The target was a DUF3806 domain-containing protein from Bacillaceae: MQENWVVYQDDLKVRELKRDEMDEIKQLSELCKGKLNLTDSDDDLKSLDTIKLALGNYRDNEIKDDEVVEIAFEIGSLYGTIIEKEYGWKWMHVEKNDNKGYCVVSEDNKFCCPVHNYIYTILTDIDKSNNVKLLFNMLEVIHKEKANGLYNFIS

The starting design was a 63-residue helical minibinder: NVFDILNEGLKQVYKIPESEQKSKIDELISIAKKRLKKDGLSEEEIAFLKFAIKTLEKAEEAV

In silico complex, binder last:
């Protein structure tokens, strides 16, 4: 058992992912790349554009509820892996208030992105942009921002 | 936080036709730059406007 929870206050605790959780994230990311016909040679811009188009298509075709959750885990794992690669953010399990789940977290712990829920929201809320490059590009500026407290959610 | 404020404002940009989004972001950047030239801004207001401009420029690269 490799759980090392850090408890900040009543409503905030975090831990790094366990080996089996990291293995699952990697498997889901690779599955998503296969389904989207992406390879290791495709750059991040192409990968993000492909995700944008896939999300638009899924949203337009009214997929079943259990498929929505499955797709959110697949695409969210790929998206979070891209963030980890490009910005050096890290995977953690974050429990803050009523929210629990995997996030990619900035190196200084000030910001976290619940990438699976972010993709789920795109799939279920037409007012949320499917252009995942918007958030991705904004992360470059956000990690330099002063913030009150730690693990501020962005999505 | 300031990210939430900007993201809420960007929701209106998302709702217009994609071909117009870059021009709308350019307009928002111009407004923010014009406000930076005014006298009497606090350090916090200046920091917000500079952050907003940088963030909008990055959002513009995405559209």
């Amino acid at each position: 058992m490799q759980e090392n929870w850090v408890v900040y206050q009543d409503d905030l605790k975090v831990r790094e992912l366990k080996r089996d959780e990291m293995d699952e994230i990697k498997q889901l990311s690779e599955l998503c790349k296969g389904k989207l016909n992406l390879t290791d040679s495709d750059d991040d811009l192409k990968s993000l554009d492909t995700i944008k188009l896939a999300l638009g298509n899924y949203r337009d075709n009214e997929i079943k509820d259990d498929e929505v959750v499955e797709i959110a885990f697949e695409i969210g794992s790929l998206y979070g892996t891209i963030i980890e690669k490009e910005y050096g953010w890290k995977w953690m399990h974050v429990e803050k208030n009523d929210n629990k789940g995997y996030c990619v977290v900035s190196e200084d712990n000030k910001f976290c992105c619940p990438v699976h829920n972010y993709i789920y929201t795109i799939l279920t809320d037409i007012d949320k942009s499917n252009n995942v490059k918007l958030l991705f590009n904004m992360l470059e500026v956000i990690h330099k921002e002063k913030a009150n407290g730690l693990y501020n959610f962005i999505s | 936080n300031v990210f939430d404020i900007l993201n809420e404002g960007l929701k209106q940009v998302y709702k217009i036709p994609e071909s117009e989004q870059k021009s709308k972001i350019d307009e928002l950047i111009s407004i923010a730059k014009k406000r930076l030239k005014k006298d009497g801004l606090s350090e916090e207001e200046i920091a917000f406007l500079k952050f907003a401009i940088k963030t909008l420029e990055k959002a513009e690269e995405a559209v």

The site centred on a target helix whose L134, L135, M138, V141 and I142 formed a hydrophobic strip, edged by polar N137 and E140. The binder's first helix laid F3, L10 and Y14 against this strip, while its third contributed F51, K54, T55, K58 and A62. All structures and binding outcomes here were predicted by computer, and none was measured. In each round, a script made swaps in the parent sequence, the best design up to that point.

Round 1 tried F3Q/K58S, and the variant ranked lower. The binder's F3 had rested on target L135, M138, I142 and I154, while K58 had lain along N137 and V141 and formed a salt bridge with E140. The variant could not be placed reliably, but both new side chains were smaller and polar, so they probably gave up hydrophobic coverage along with the charge pair.

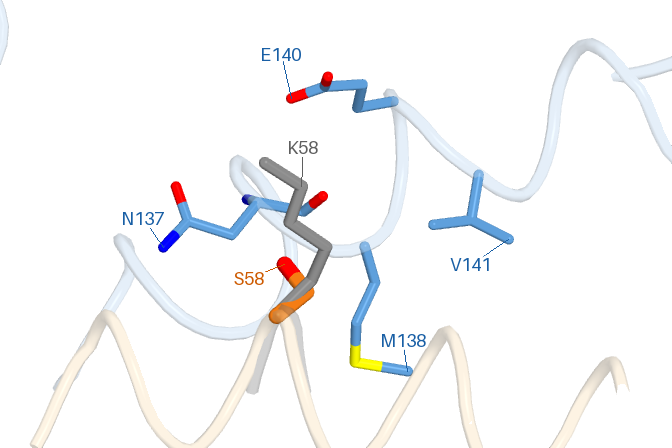
K58S overlaid on the parent's pose near N137, M138, E140 and V141, with the old side chain gray, the new one orange and target residues blue. Each close-up shows one of several predicted models, with close polar atoms joined by dashes; the text counts only contacts that most of the models share.

In round 2, E18D/E61D was predicted to destabilize the complex. E18, in the binder's second helix, had paired with target K52, and E61 in the third had grazed target N137. Aspartate keeps the charge but is a carbon shorter, so lost reach may have mattered, though no dependable pose emerged to show it.

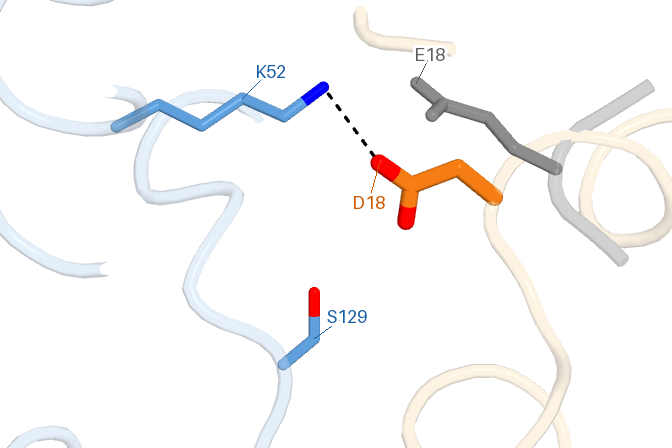
E18D beside target K52 and S129.

With F51N/A62K in round 3, the modelled interface deteriorated. The binder's F51 had covered target V141, I142 and E145, and A62 had nestled against K133 and L134, its backbone hydrogen-bonded to N131. The new arrangement was uncertain. Asparagine would offer much less nonpolar surface than the ring, and lysine might crowd or repel target K133.

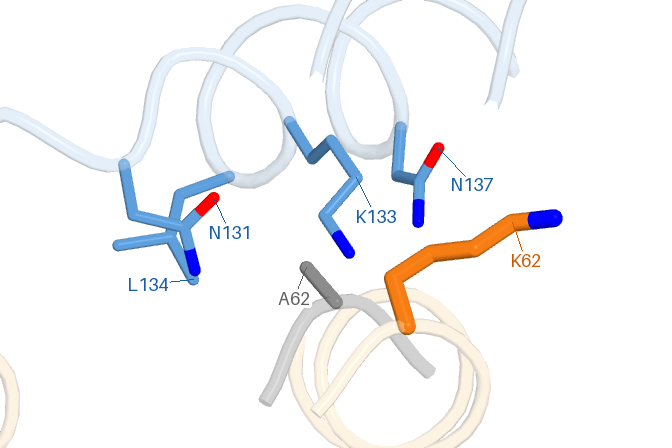
A62K superimposed on the parent's pose, with target N131, K133, L134 and N137.

Round 4 brought L10M/E18W, which was predicted to boost binding greatly. The binder's M10 lay against target M138, as leucine had, while W18 gave up the salt bridge to K52 and only brushed S129. The binder also shifted: its V13 reached target M138, and its Y14 reached Y118 and L135. In exchange, F3 left target I142 and I154, and N7 lost its hydrogen bond to the backbone of S155.

Flexible, unbranched methionine may have let the first helix settle differently, although neither swap was tested alone. This variant became the parent sequence.

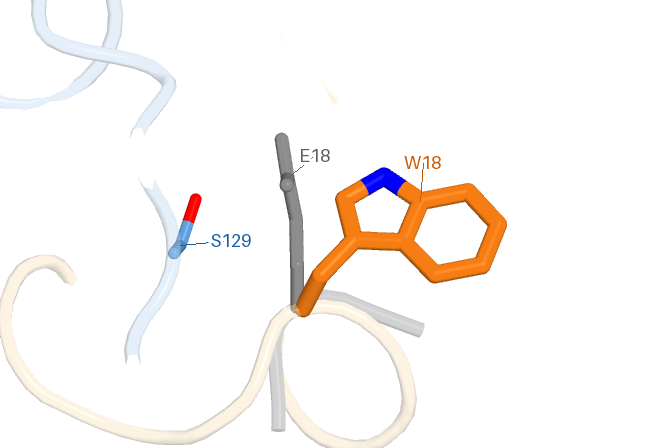
E18W near target S129, with the old binder laid onto the new pose.

K11L/K54I, in round 5, ranked far lower. In the binder's first helix, K11 had skimmed target F153, and its leucine replacement reached I142 and E145. However, I54 lost the hold that lysine had on target V141, and binder K58 no longer packed against E140. The new hydrophobic contact apparently could not make up for a loosened third helix.

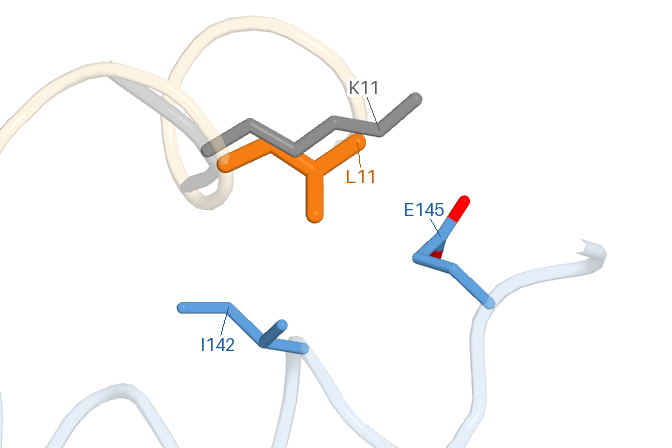
K11L with target I142 and E145, the old binder aligned to the new pose.

Round 6 tested K11T/Q21H, and predicted binding diminished sharply. Q21, in the binder's second helix, had hydrogen-bonded to target S129 and leaned on L134, whereas K11 had little contact to lose. No trustworthy pose was found. A rigid histidine ring might miss glutamine's hydrogen bond, and threonine, branched next to the backbone, tends to suit helices poorly.

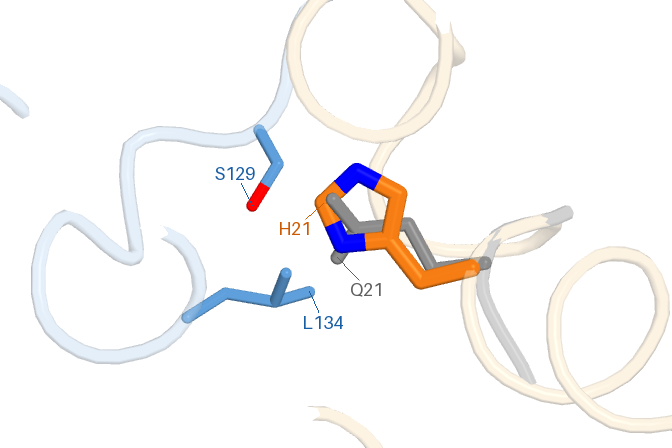
Q21H placed on the parent's pose beside target S129 and L134.

The swaps in round 7 were K58R/A62S, predicted to destabilize the complex severely. The binding geometry was left unresolved, so the explanation is tentative. Arginine kept the positive charge, but its broad tip may not have fitted lysine's path past target N137 and V141 to E140. Serine added a hydroxyl where alanine's methyl had met target K133 and L134.

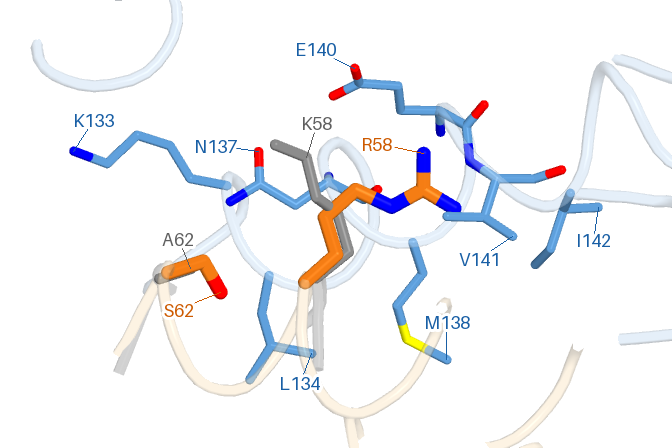
K58R and A62S overlaid on the parent's pose, along target residues including K133, L134, N137, E140 and V141.

In round 8, E44D/A62G made the modelled interface deteriorate markedly. The binder's E44, early in the third helix, had only grazed target N148. Glycine at 62 removed the methyl that had touched target K133 and L134, and both replacements favor helices less than the originals. Either effect could explain why the variant found no convincing placement.

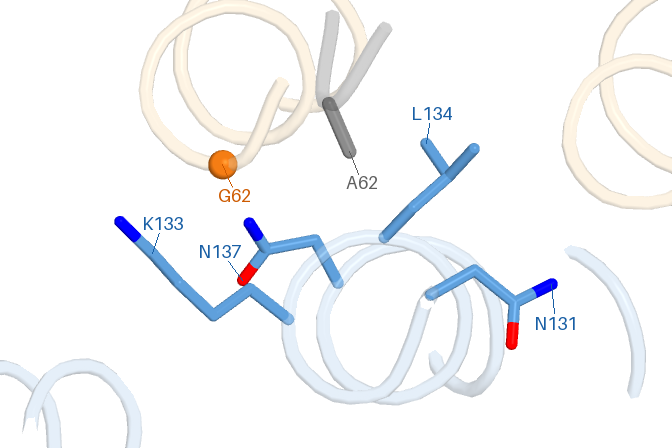
A62G with target N131, K133, L134 and N137.

Round 9 introduced K11N/W18E, which ranked higher. Returning glutamate to binder position 18 restored the salt bridge with target K52, while N11 traded a glancing contact with target F153 for one with S155. The recovered charge pair seemed the likelier cause, though the swaps were not separated. Tryptophan was evidently dispensable, and the parent sequence now carried M10, N11 and the original E18.

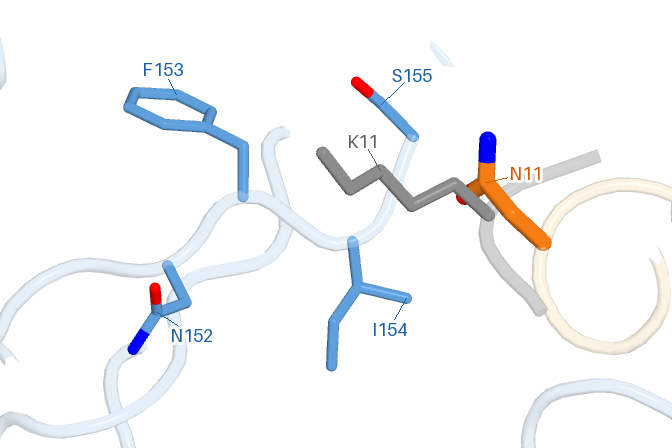
K11N near target N152, F153, I154 and S155.

Q12E/E44Q followed in round 10 and was predicted to diminish binding substantially. Neither binder position, in the first and third helices respectively, held a steady contact before or after. Binder K15 stopped resting on target S155, but the contacts did not explain so large a drop.

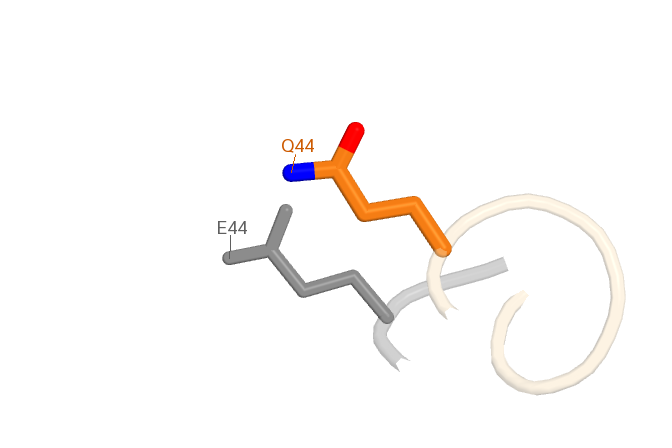
E44Q, with no target residue close enough to draw.

Round 11, F51W/K58E, ranked far below the parent sequence. The binder's W51 sat on target E140 and V141, leaving I142 and E145. E58 lost the salt bridge and backbone hydrogen bond of K58 and scarcely reached target N137, plausibly because E140 now repelled it. The binder moved, bringing M10 onto target V141 but costing Y14 its contact with Y118 and its hydrogen bond to S155.

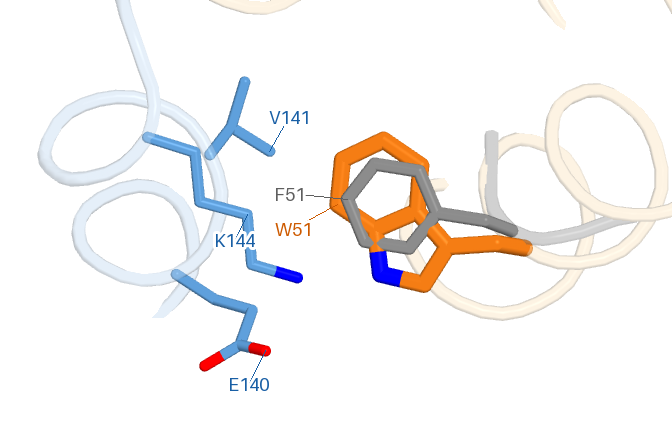
F51W beside target E140, V141 and K144, with the old binder superimposed on the new pose.

For E8Q/M10L in round 12, the prediction was a strongly destabilized complex. Binder E8 had made no lasting contact, and M10 by now touched target M138 only lightly, yet the variant had no reliable pose. Together with round 4, this suggested that methionine mattered more than its contacts implied, although the lost charge at position 8 could also have contributed.

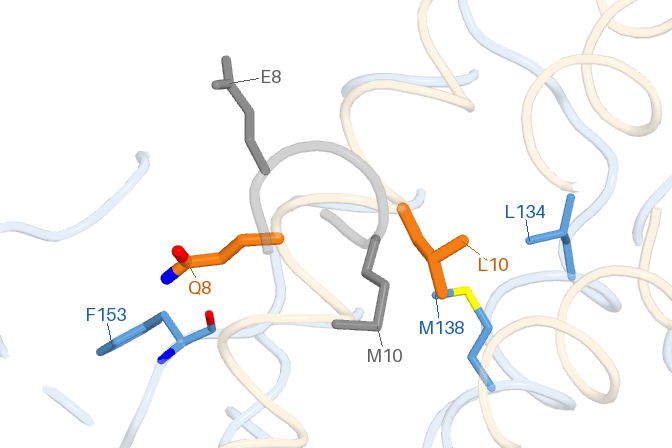
M10L and E8Q laid onto the parent's pose, with target L134, M138 and F153.

Round 13 made the swaps V13I/T55V, and the modelled interface deteriorated. The larger I13 lost valine's contact with target M138, while V55 kept M138 and V141 but let go of I142. In the shifted pose, binder F3 found target F111, A147 and N152, but Y14 left Y118 and L135. Extra hydrophobicity seemed to count for less than the existing fit.

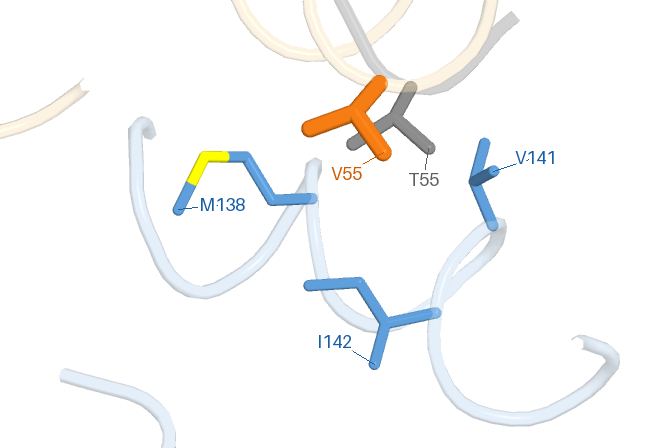
T55V against target M138, V141 and I142.

In round 14, F51Y/A62I was predicted to diminish binding. The binder's Y51 hydrogen-bonded to target E140 and reached K144, but abandoned I142 and E145. I62 added contact with target N137 and lost the backbone hydrogen bond to N131. The bulkier side chains may have driven the accompanying shift, which again took Y14 off target Y118 and broke its hydrogen bond to S155.

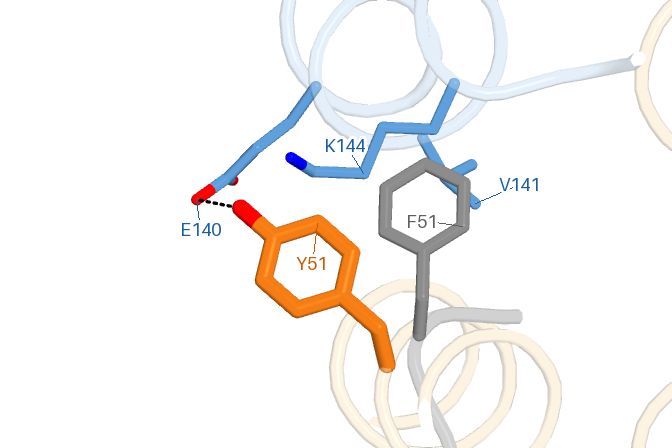
F51Y with target E140, V141 and K144, the old binder overlaid on the new pose.

Y14R/A59L, in round 15, ranked much lower. The binder's Y14 had lain among target Y118, L134, L135 and S155, and A59 in the third helix had fitted against L134 and M138. The pose changed, and neither replacement kept a steady contact. Arginine probably suited the largely nonpolar patch poorly, while leucine may have been too large for alanine's space.

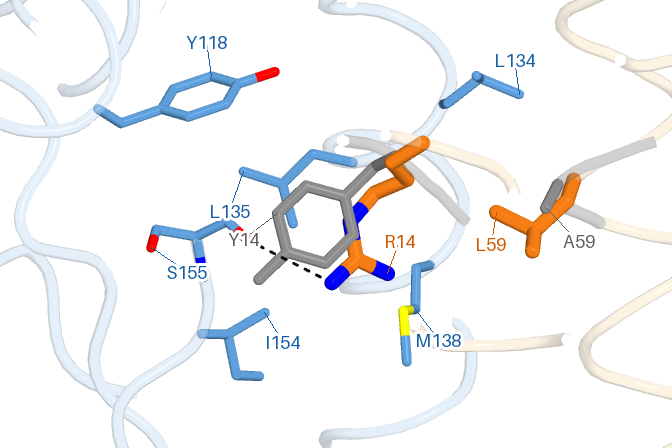
Y14R and A59L among target Y118, L134, L135, M138, I154 and S155.

Round 16 combined F51W/A59I, and the modelled interface deteriorated steeply. Both swaps enlarged binder residues facing the target's hydrophobic strip, F51 at V141 and I142, and A59 at L134 and M138. Crowding was a plausible cause, but the variant's placement was too uncertain to confirm it.

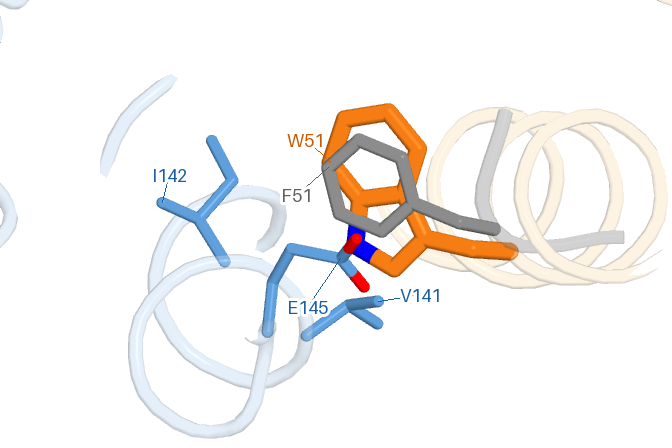
F51W set onto the parent's pose near target V141, I142 and E145.

The best design overall came from round 9. It differed from the start by L10M/K11N, ranked far higher and had a confidently predicted interface: NVFDILNEGMNQVYKIPESEQKSKIDELISIAKKRLKKDGLSEEEIAFLKFAIKTLEKAEEAV

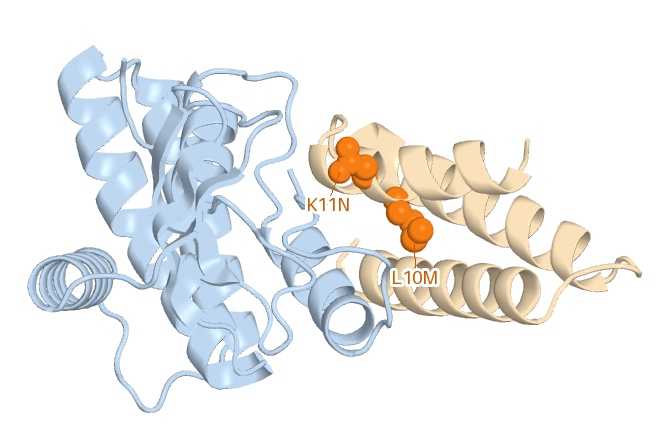
The final complex, with the target pale blue, the binder pale orange and side chains that differ from the start as orange spheres.

Against this target, the predictions favor a binder that covers the hydrophobic strip with closely sized side chains. On the first helix, that means tyrosine at 14 to meet target Y118, L134 and L135 and hydrogen-bond to S155, valine at 13 against M138, and probably flexible methionine at 10. On the third, it means phenylalanine at 51 and threonine at 55 over target V141 and I142, with small alanines at 59 and 62 beside L134. Around the edge, the favored design pairs binder K58 with target E140, E18 with K52, and Q21 with S129, while K54 rests on V141 and K15 on S155.

Because the swaps came in pairs, these individual preferences are inferences. The predictions argue against adding bulk at binder positions 51, 59 and 62, replacing Y14 or K58, and gaining new contacts at the price of moving Y14 away from target Y118.